Client: A tryptophan sits near the N-terminus of my target, a DUF3634 family protein from Luteolibacter, in a site I am addressing with an antibody Fv.

Target sequence: MLWFLKLTSALVLVIREGRLEVAKGNLPAHSRRAVEELLAGASVRDATLHTDGSGRIHFSRQVPRDLHQRLRNVLAST

Starting Fv: VH: EVQLQQSGPELVKPGASVKISCKASGYTFTNNVFNWMKQSPEKSLEWIGEIYAGTGKTTDNQKFKAKATLTVDKSSSTAYMQLKSLTSEDSAVYYCARDDSPYWGQGTSVTVSS VL: DIVLTQSPASLAVSLGQRATISCRASESVSYDGFKYLQWYQQKPGQPPKVLIYAGSKLFSGVPARFSGSGSGTDFSLNIHPVEEDDIAMYFCQQADDRPTTFGGGTKLEIK

Structure prediction before any mutation:
């Protein structure tokens, strides 16, 4: 039940079964690999990452807090 | 827009099984997530679970794990929910909805007569 | 599971007045500054229809007399002015954690 994220966000990333899906927006191949590597290293199997109207990145509770800044850095270099 | 058409009402006896369908139109069925909800009389809505159309993988609410089986037919863009060992507690309206849409199916009424 | 408790269970409001419906969550449904709470309206024989998403955002085509507020564990739906068309059940829903859960519902009547 995630339809509302597409209404609020320029970028929506969904992790299901350890697989990354770009549900909205664009993610360059190098950024995709970096996000996948960070999440796989932490064994994150299900999660959501999305932007808000200001471009700030929000993380679902399944994403460990110690990865938040590293993931922000990867997504900001797009 | 995605449109969801559910199968018609069911009147069944205790102990029977029923299979409810939810057909999606307007998009390719592949890589979409279907959700199922139960609404019993005078009770809140309850999420039963979800099925990923691309792989057939399900995530179920623990409460419904023994009651409901979720399946999908990619070729017909149709999701299914089978409810087994029916009791009066299973009498409800059942809804399907997709993760990419705020619009729900029209609902399927199931009545288990004792 | 995150439990959503709505209050009141029913209310009767005069035409043109304000109706306020409360939804309290057993855990915060605002995570990382984002509010994972929706409001739905349901009329008899129909599926629920979304009114408000992300705590306070008005869904396209919904009249501006509907508004949502709150954060963390406490959320409200306001209807002002109340019209005849607003006779319905109202539900809150959280999408912060699985299973997604719904409030028990609030029946709005016109007195």
């Amino acid at each position: 039940m995630l339809w509302f994220l597409k209404l609020t966000s320029a970028l929506v990333l969904v992790i299901r079964e350890g697989r990354l899906e770009v549900a909205k927006g664009n993610l360059p191949a190098h950024s995709r690999r970096a996000v996948e590597e960070l999440l796989a290293g932490a064994s994150v199997r299900d999660a959501t990452l999305h932007t808000d109207g200001s471009g700030r990145i929000h993380f679902s509770r399944q994403v460990p807090r110690d990865l938040h800044q590293r993931l922000r850095n990867v997504l900001a270099s797009t | 827009e995605v449109q969801l058409q559910q199968s018609g009402p069911e009147l069944v006896k205790p102990g029977a099984s029923v299979k409810i369908s939810c057909k999606a139109s307007g998009y390719t069925f592949t890589n979409n997530v279907f959700n199922w909800m139960k609404q019993s009389p005078e009770k809140s809505l309850e999420w039963i679970g979800e099925i990923y159309a691309g792989t057939g993988k399900t995530t179920d609410n623990q409460k419904f794990k023994a009651k409901a089986t979720l399946t999908v037919d990619k070729s017909s863009s149709t999701a299914y929910m089978q409810l087994k060992s029916l009791t009066s507690e299973d009498s409800a309206v059942y809804y399907c909805a997709r993760d990419d849409s705020p619009y729900w199916g029209q609902g399927t009424s199931v009545t288990v007569s004792s | 599971d995150i439990v959503l408790t709505q209050s009141p269970a029913s209310l009767a409001v005069s035409l043109g007045q304000r109706a306020t419906i409360s939804c309290r969550a057993s855990e915060s449904v605002s995570y990382d500054g984002f509010k994972y709470l929706q409001w739905y309206q349901q009329k008899p024989g129909q599926p629920p229809k979304v009114l408000i998403y992300a705590g306070s955002k008005l869904f396209s085509g919904v009249p501006a007399r509907f508004s949502g507020s709150g954060s963390g564990t406490d959320f409200s739906l306001n209807i002002h002015p109340v019209e005849e068309d607003d006779i319905a059940m109202y539900f809150c829903q959280q999408a912060d954690d699985r299973p997604t859960t719904f409030g028990g519902g609030t029946k709005l009547e016109i007195k």

Consultant: All structures and changes in binding here are computed, not measured. HC and LC mark the antibody's heavy and light chains, each numbered sequentially. Each design is compared with the parent, the best so far.

Client: Would HC S101→F with HC P102→V make the binder better?

Consultant: Probably not; it looks far worse. In the parent, HC P102 rests against target W3 and HC S101 grazes it. The mutant has no reliable pose, so added bulk or lost loop rigidity is only a guess.

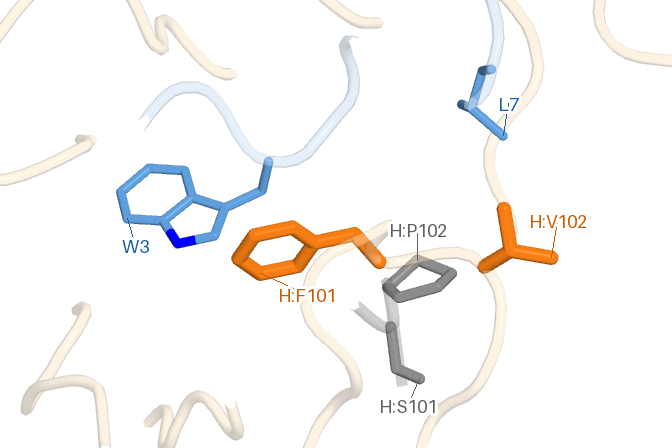
HC S101→F and P102→V near target W3 and L7, with old side chains gray, new ones orange and target residues blue. Dashes in these pictures mark polar contacts in a single prediction; the text goes by what most predictions agree on, which may be fewer bonds.

Client: Suppose HC A97→I and LC T100→Y were present. Would it be a poorer binder?

Consultant: No, it is predicted to be about as good. Both larger residues lie against target M1, which LC T100 only brushed, but HC W104 loses M1, perhaps offsetting the gain.

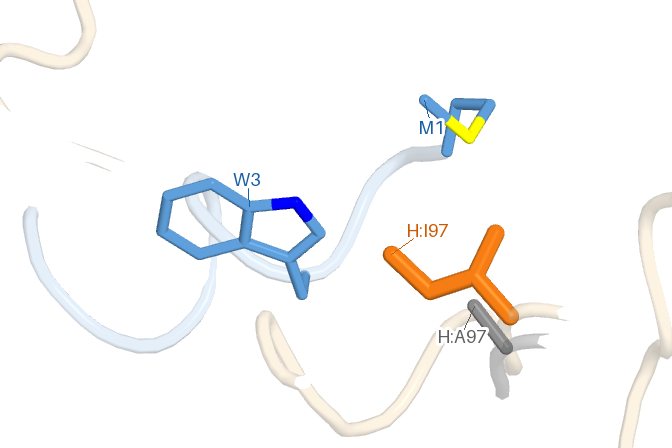
HC A97→I with target M1 and W3.

Client: Does HC D99→F with LC G33→P enhance affinity?

Consultant: No, predicted affinity is diminished. HC F99 meets target L2 but cannot keep the aspartate's salt bridge to R16 or hydrogen bond to M1's backbone. LC P33 leans on target R56, while neighboring LC D32 loses its backbone bond to H58. Either mutation could be responsible.

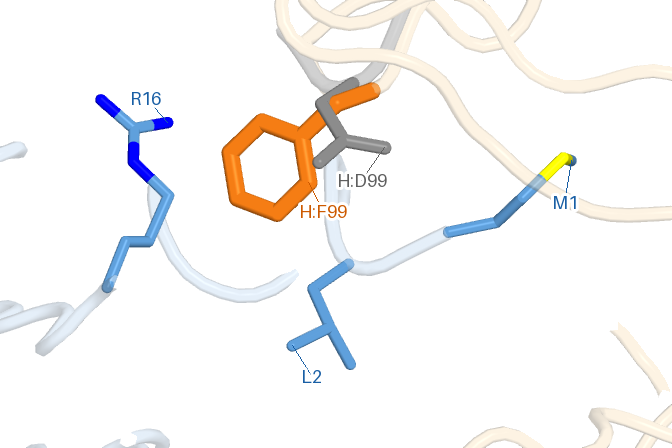
HC D99→F with target M1, L2 and R16.

Client: Is the effect of LC F34→Y with LC Y53→L positive, negative or null?

Consultant: Null, by prediction. LC Y34 keeps the phenylalanine's contacts with target F4, L5, T8, H50 and H58, adding a hydrogen bond to T8. LC L53 covers the same N-terminal patch as the tyrosine did.

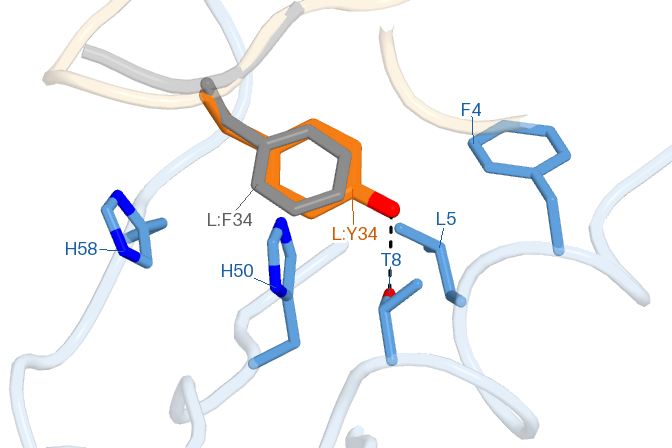
LC F34→Y with target F4, L5, T8, H50 and H58.

Client: What do LC S28→K and LC F59→Y do to the interaction?

Consultant: Nothing notable; the modelled interaction holds. LC Y59 still covers target W3 and L7. Position 28 loses its backbone hydrogen bond to target R61, at little apparent cost.

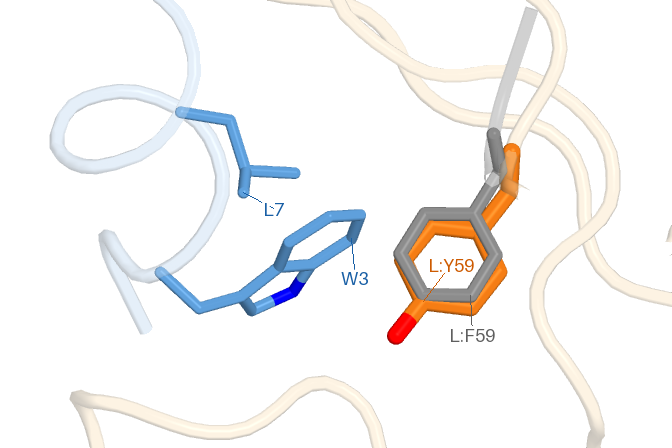
LC F59→Y with target W3 and L7.

Client: Describe the change from HC N35→Y with HC K57→N.

Consultant: Predicted affinity holds steady. HC Y35 reaches target W3 as well as M1, and the formerly idle position 57 hydrogen-bonds to target E17. However, HC D99 and W104 lose contacts with M1.

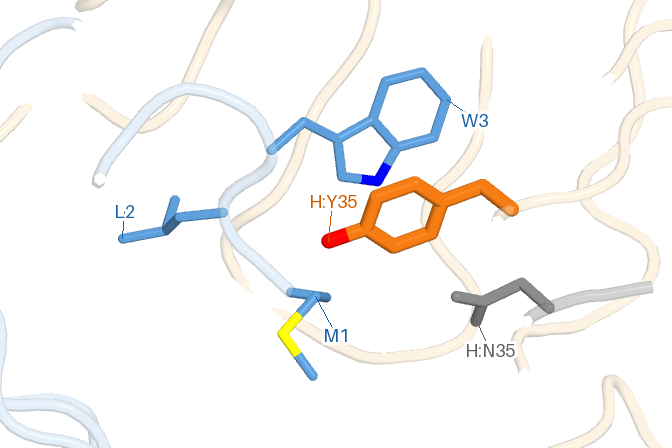
HC N35→Y with target M1, L2 and W3.

Client: Would LC F34→L with LC D96→E improve it?

Consultant: Probably not; it looks unchanged. Of the ring's partners, leucine keeps only target H50, while LC E96 preserves the salt bridge to target R61. New hydrogen bonds elsewhere may compensate.

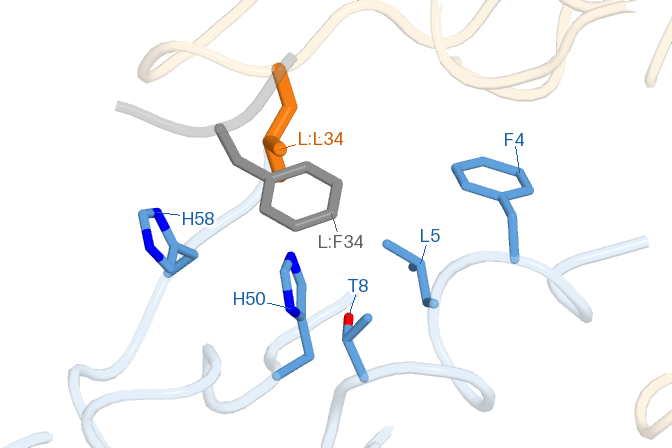
LC F34→L with target F4, L5, T8, H50 and H58.

Client: Suppose LC F34→Y and LC R98→Y were present. A poorer binder?

Consultant: No, a better one in the prediction, and it becomes the parent. LC R98 sat near the like charge of target R16; the tyrosine instead touches M1. The pose shifts, putting LC Y34 against target H50, D52 and H58 and moving HC N35 from M1 to W3. Since LC F34→Y appeared in an earlier neutral pair, I suspect relief of repulsion, though neither mutation is isolated.

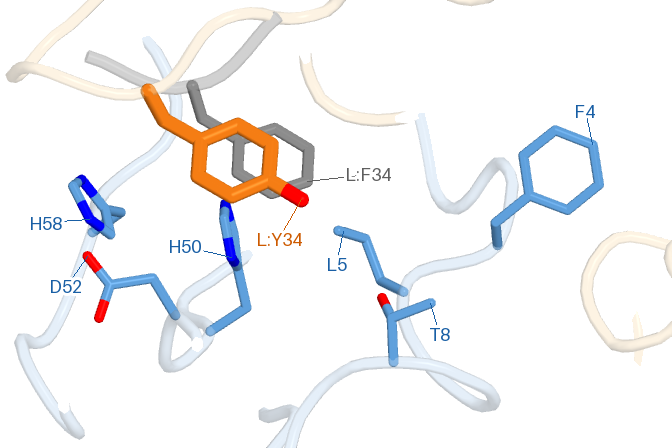
LC F34→Y with target F4, L5, T8, H50, D52 and H58.

Client: Does LC A95→R with LC Y98→G enhance affinity?

Consultant: No, predicted affinity is comparable. Glycine gives up target M1, while LC R95 keeps the alanine's contact with W3 and hydrogen-bonds to its backbone. Either that compensates or the ring at 98 is dispensable.

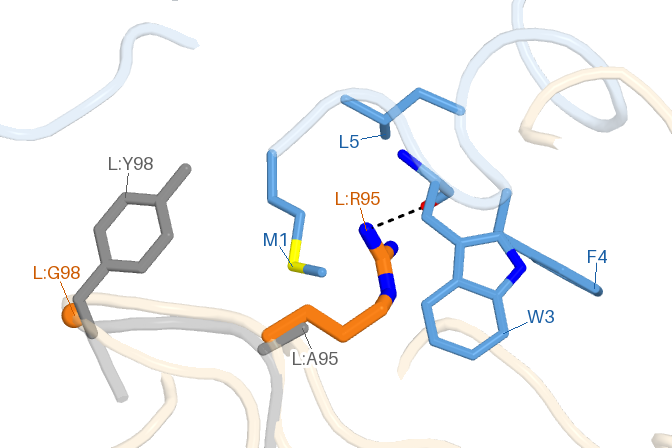
LC A95→R and Y98→G with target M1, W3, F4 and L5.

Client: Is LC Y31→Q with LC Y34→W positive, negative or null?

Consultant: Positive, by prediction, so both carry forward. The larger ring of LC W34 adds target L5 to H50, D52 and H58. LC Q31 releases target F59 and S60 but keeps R61, which gains a salt bridge from LC E27. Either change could explain the gain.

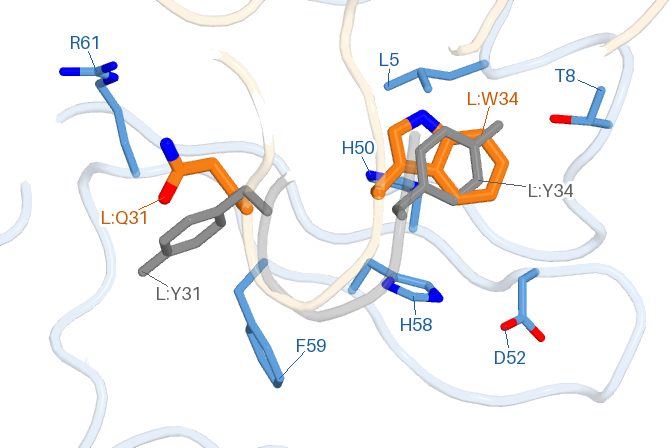
LC Y31→Q and Y34→W with target L5, T8, H50, D52, H58, F59 and R61.

Client: What do LC W34→L and LC D96→S do to the interaction?

Consultant: They loosen it greatly in the model. Leucine keeps only target H58, serine reduces the R61 salt bridge to a hydrogen bond, and the pose shifts. Leucine was tolerated earlier, but in the original pose and with an acid at 96.

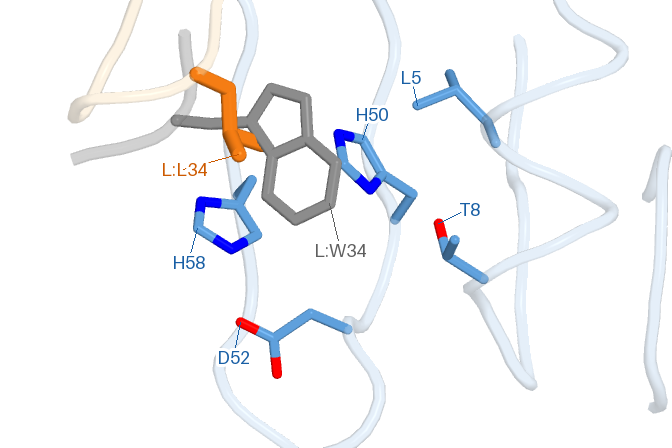
LC W34→L with target L5, T8, H50, D52 and H58.

Client: Describe the change from HC V33→I with LC Y36→H.

Consultant: Predicted affinity falls. HC I33 meets target L2 just as valine did. LC Y36 both pressed on and hydrogen-bonded to target H50, and the shorter histidine does neither, making it the likelier cause.

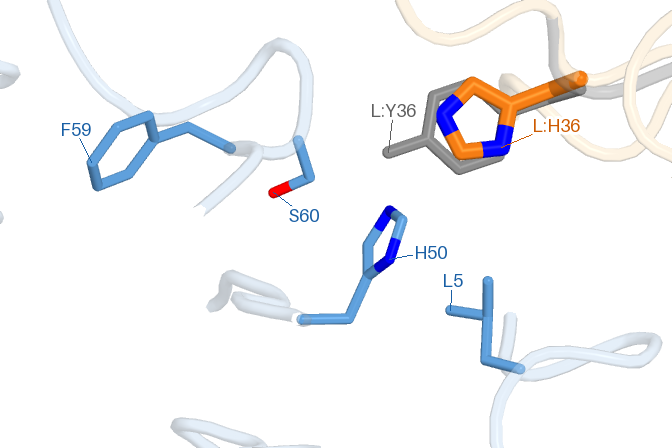
LC Y36→H with target L5, H50, F59 and S60.

Client: Would HC Y52→K with LC D32→K make it better?

Consultant: Probably not; it looks far worse. LC D32 paired with target R56 and R72, whereas lysine faces like charges at R65 and R72. HC K52 trades contact with target R16 for a salt bridge to E21, and the pose shifts. The charge reversal is my main suspect.

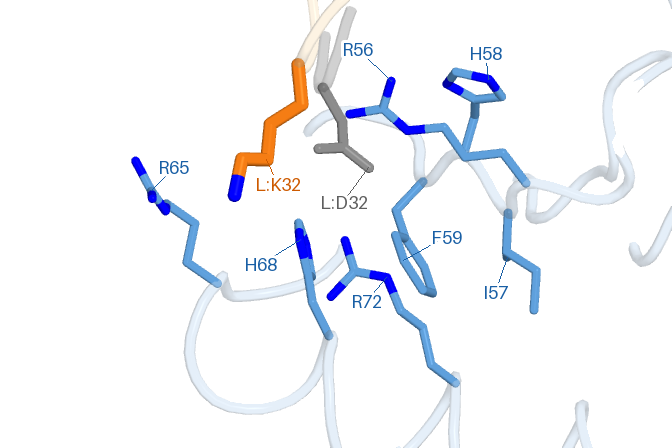
LC D32→K with target R56, H58, R65, R72 and their neighbors.

Client: Suppose HC N35→M and HC S101→L were present. Would binding suffer?

Consultant: Yes, a poorer binder is predicted. HC M35 still meets target W3, and position 101 merely grazes L7 instead of F4. LC Y36 loses its hydrogen bond to target H50, but the local contacts explain little.

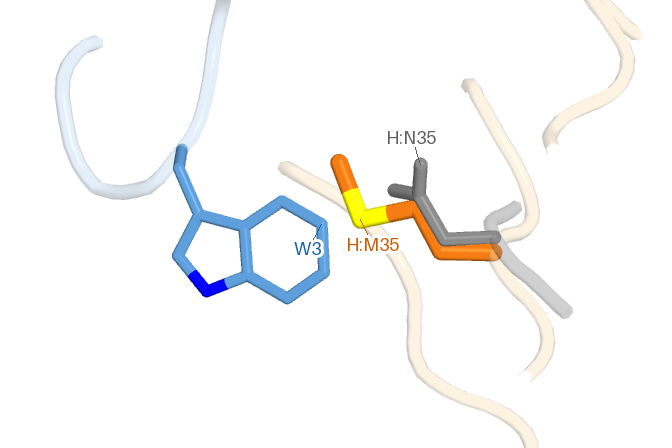
HC N35→M with target W3.

Client: Does LC W34→Y with LC K35→S enhance affinity?

Consultant: Yes, predicted affinity is enhanced, making this the parent. Tyrosine drops target L5 but keeps H50, D52 and H58, and LC Y40 regains target F4. Neither residue at LC 35 has a steady contact, so the gain has no clear explanation, though shedding positive charge near a basic surface might help.

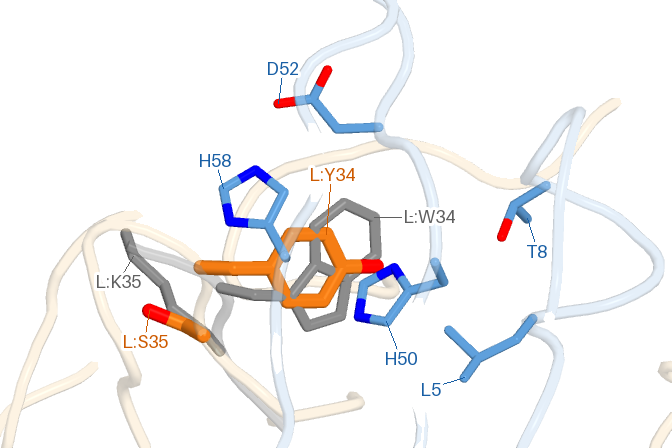
LC W34→Y and K35→S with target L5, T8, H50, D52 and H58.

Client: Is LC G33→P with LC Y98→W positive, negative or null?

Consultant: Strongly negative, by prediction. LC W98 leaves target M1 for V14, D46, A47 and Q62 as the pose shifts, and HC N35 and M37 lose W3. LC P33, like the glycine, hardly reaches the target, but both designs containing it fare poorly, so it may distort the loop.

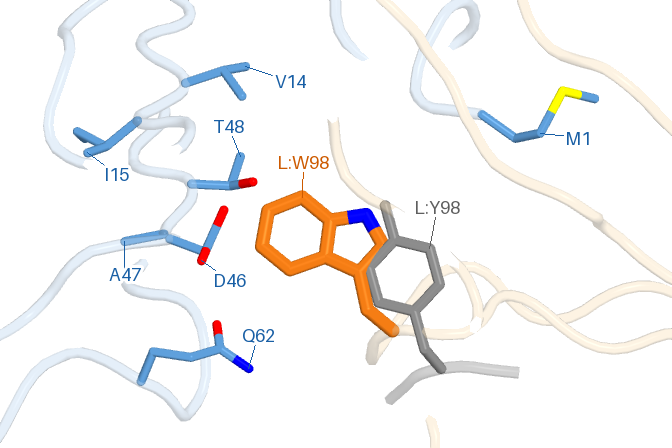
LC Y98→W with target M1, V14, D46, A47 and Q62.

Client: What do LC Y34→M and LC T100→V do to the interaction?

Consultant: The modelled interaction loosens sharply. Methionine keeps target H50 and H58 but loses D52, while valine retains the threonine's contacts with M1 and W3. A flat ring may suit the histidines better, though these small contact changes hardly explain so large a drop.

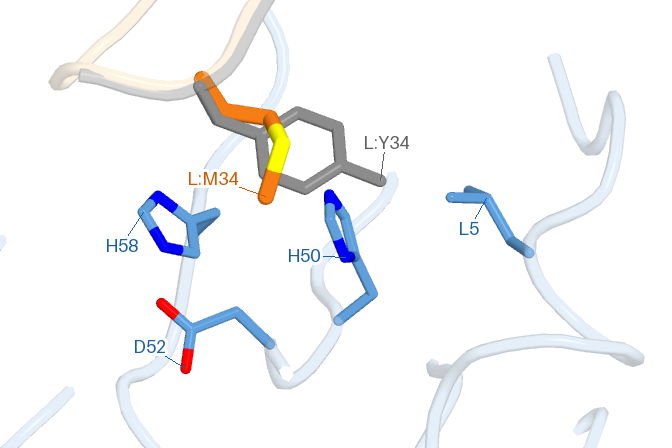
LC Y34→M with target L5, H50, D52 and H58.

Client: Describe the change from HC D100→F with LC S28→D.

Consultant: Predicted affinity falls steeply. HC F100 still touches target K6 but offers the lysine no opposite charge, and HC D99 loses its backbone bond to target F4. LC D28 keeps the backbone bond to target R61, so I suspect the phenylalanine more.

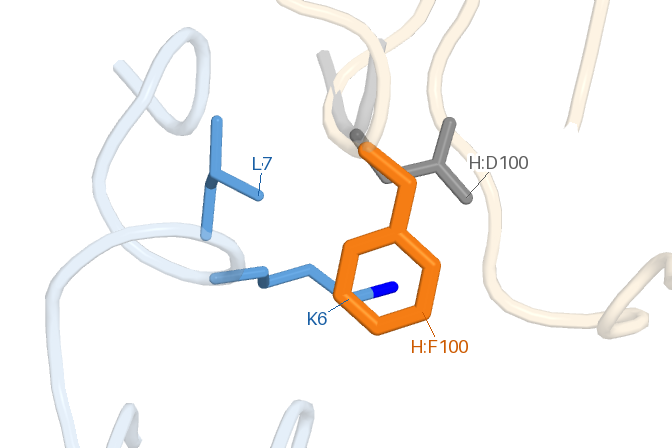
HC D100→F with target K6 and L7.

Client: Which design is best overall?

Consultant: The one carrying LC Y31→Q, F34→Y, K35→S and R98→Y. It is predicted to bind far better than the start, with a confidently modelled interface.

Final Fv: VH: EVQLQQSGPELVKPGASVKISCKASGYTFTNNVFNWMKQSPEKSLEWIGEIYAGTGKTTDNQKFKAKATLTVDKSSSTAYMQLKSLTSEDSAVYYCARDDSPYWGQGTSVTVSS VL: DIVLTQSPASLAVSLGQRATISCRASESVSQDGYSYLQWYQQKPGQPPKVLIYAGSKLFSGVPARFSGSGSGTDFSLNIHPVEEDDIAMYFCQQADDYPTTFGGGTKLEIK

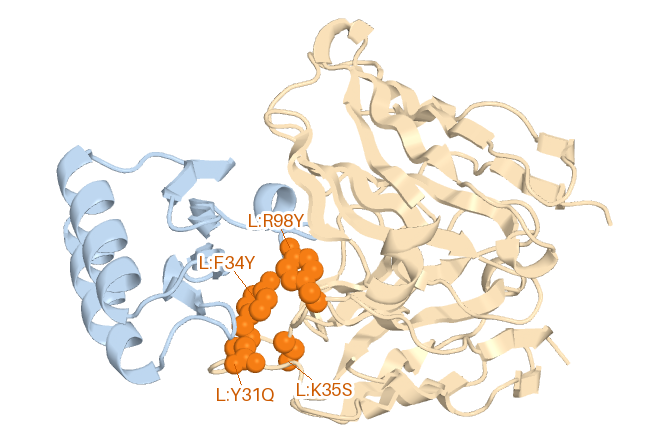
The final complex, target pale blue and binder pale orange, with side chains that differ from the start as orange spheres.

Client: What does this target want from a binder?

Consultant: The predictions favor enclosing its hydrophobic N-terminus with mostly uncharged side chains: HC N35, HC M37, LC A95 and LC T100 around target W3, and LC Y40, V50 and F59 against target F4. They favor acids facing its basic residues: LC D32 for R56 and R72, LC E27, D96 and D97 for R61, and HC D99 and D100 near K6. In the final pose, target H50 and H58 appear to prefer an aromatic at LC 34, with tyrosine at LC 36 bonding to H50 and an uncharged residue at LC 98.

They disfavor lysine at LC 32, proline at LC 33, tryptophan at LC 98, bulky hydrophobics at HC 99 to 101 and, in that pose, aliphatic side chains at LC 34. Because mutations come in pairs, each preference remains an inference.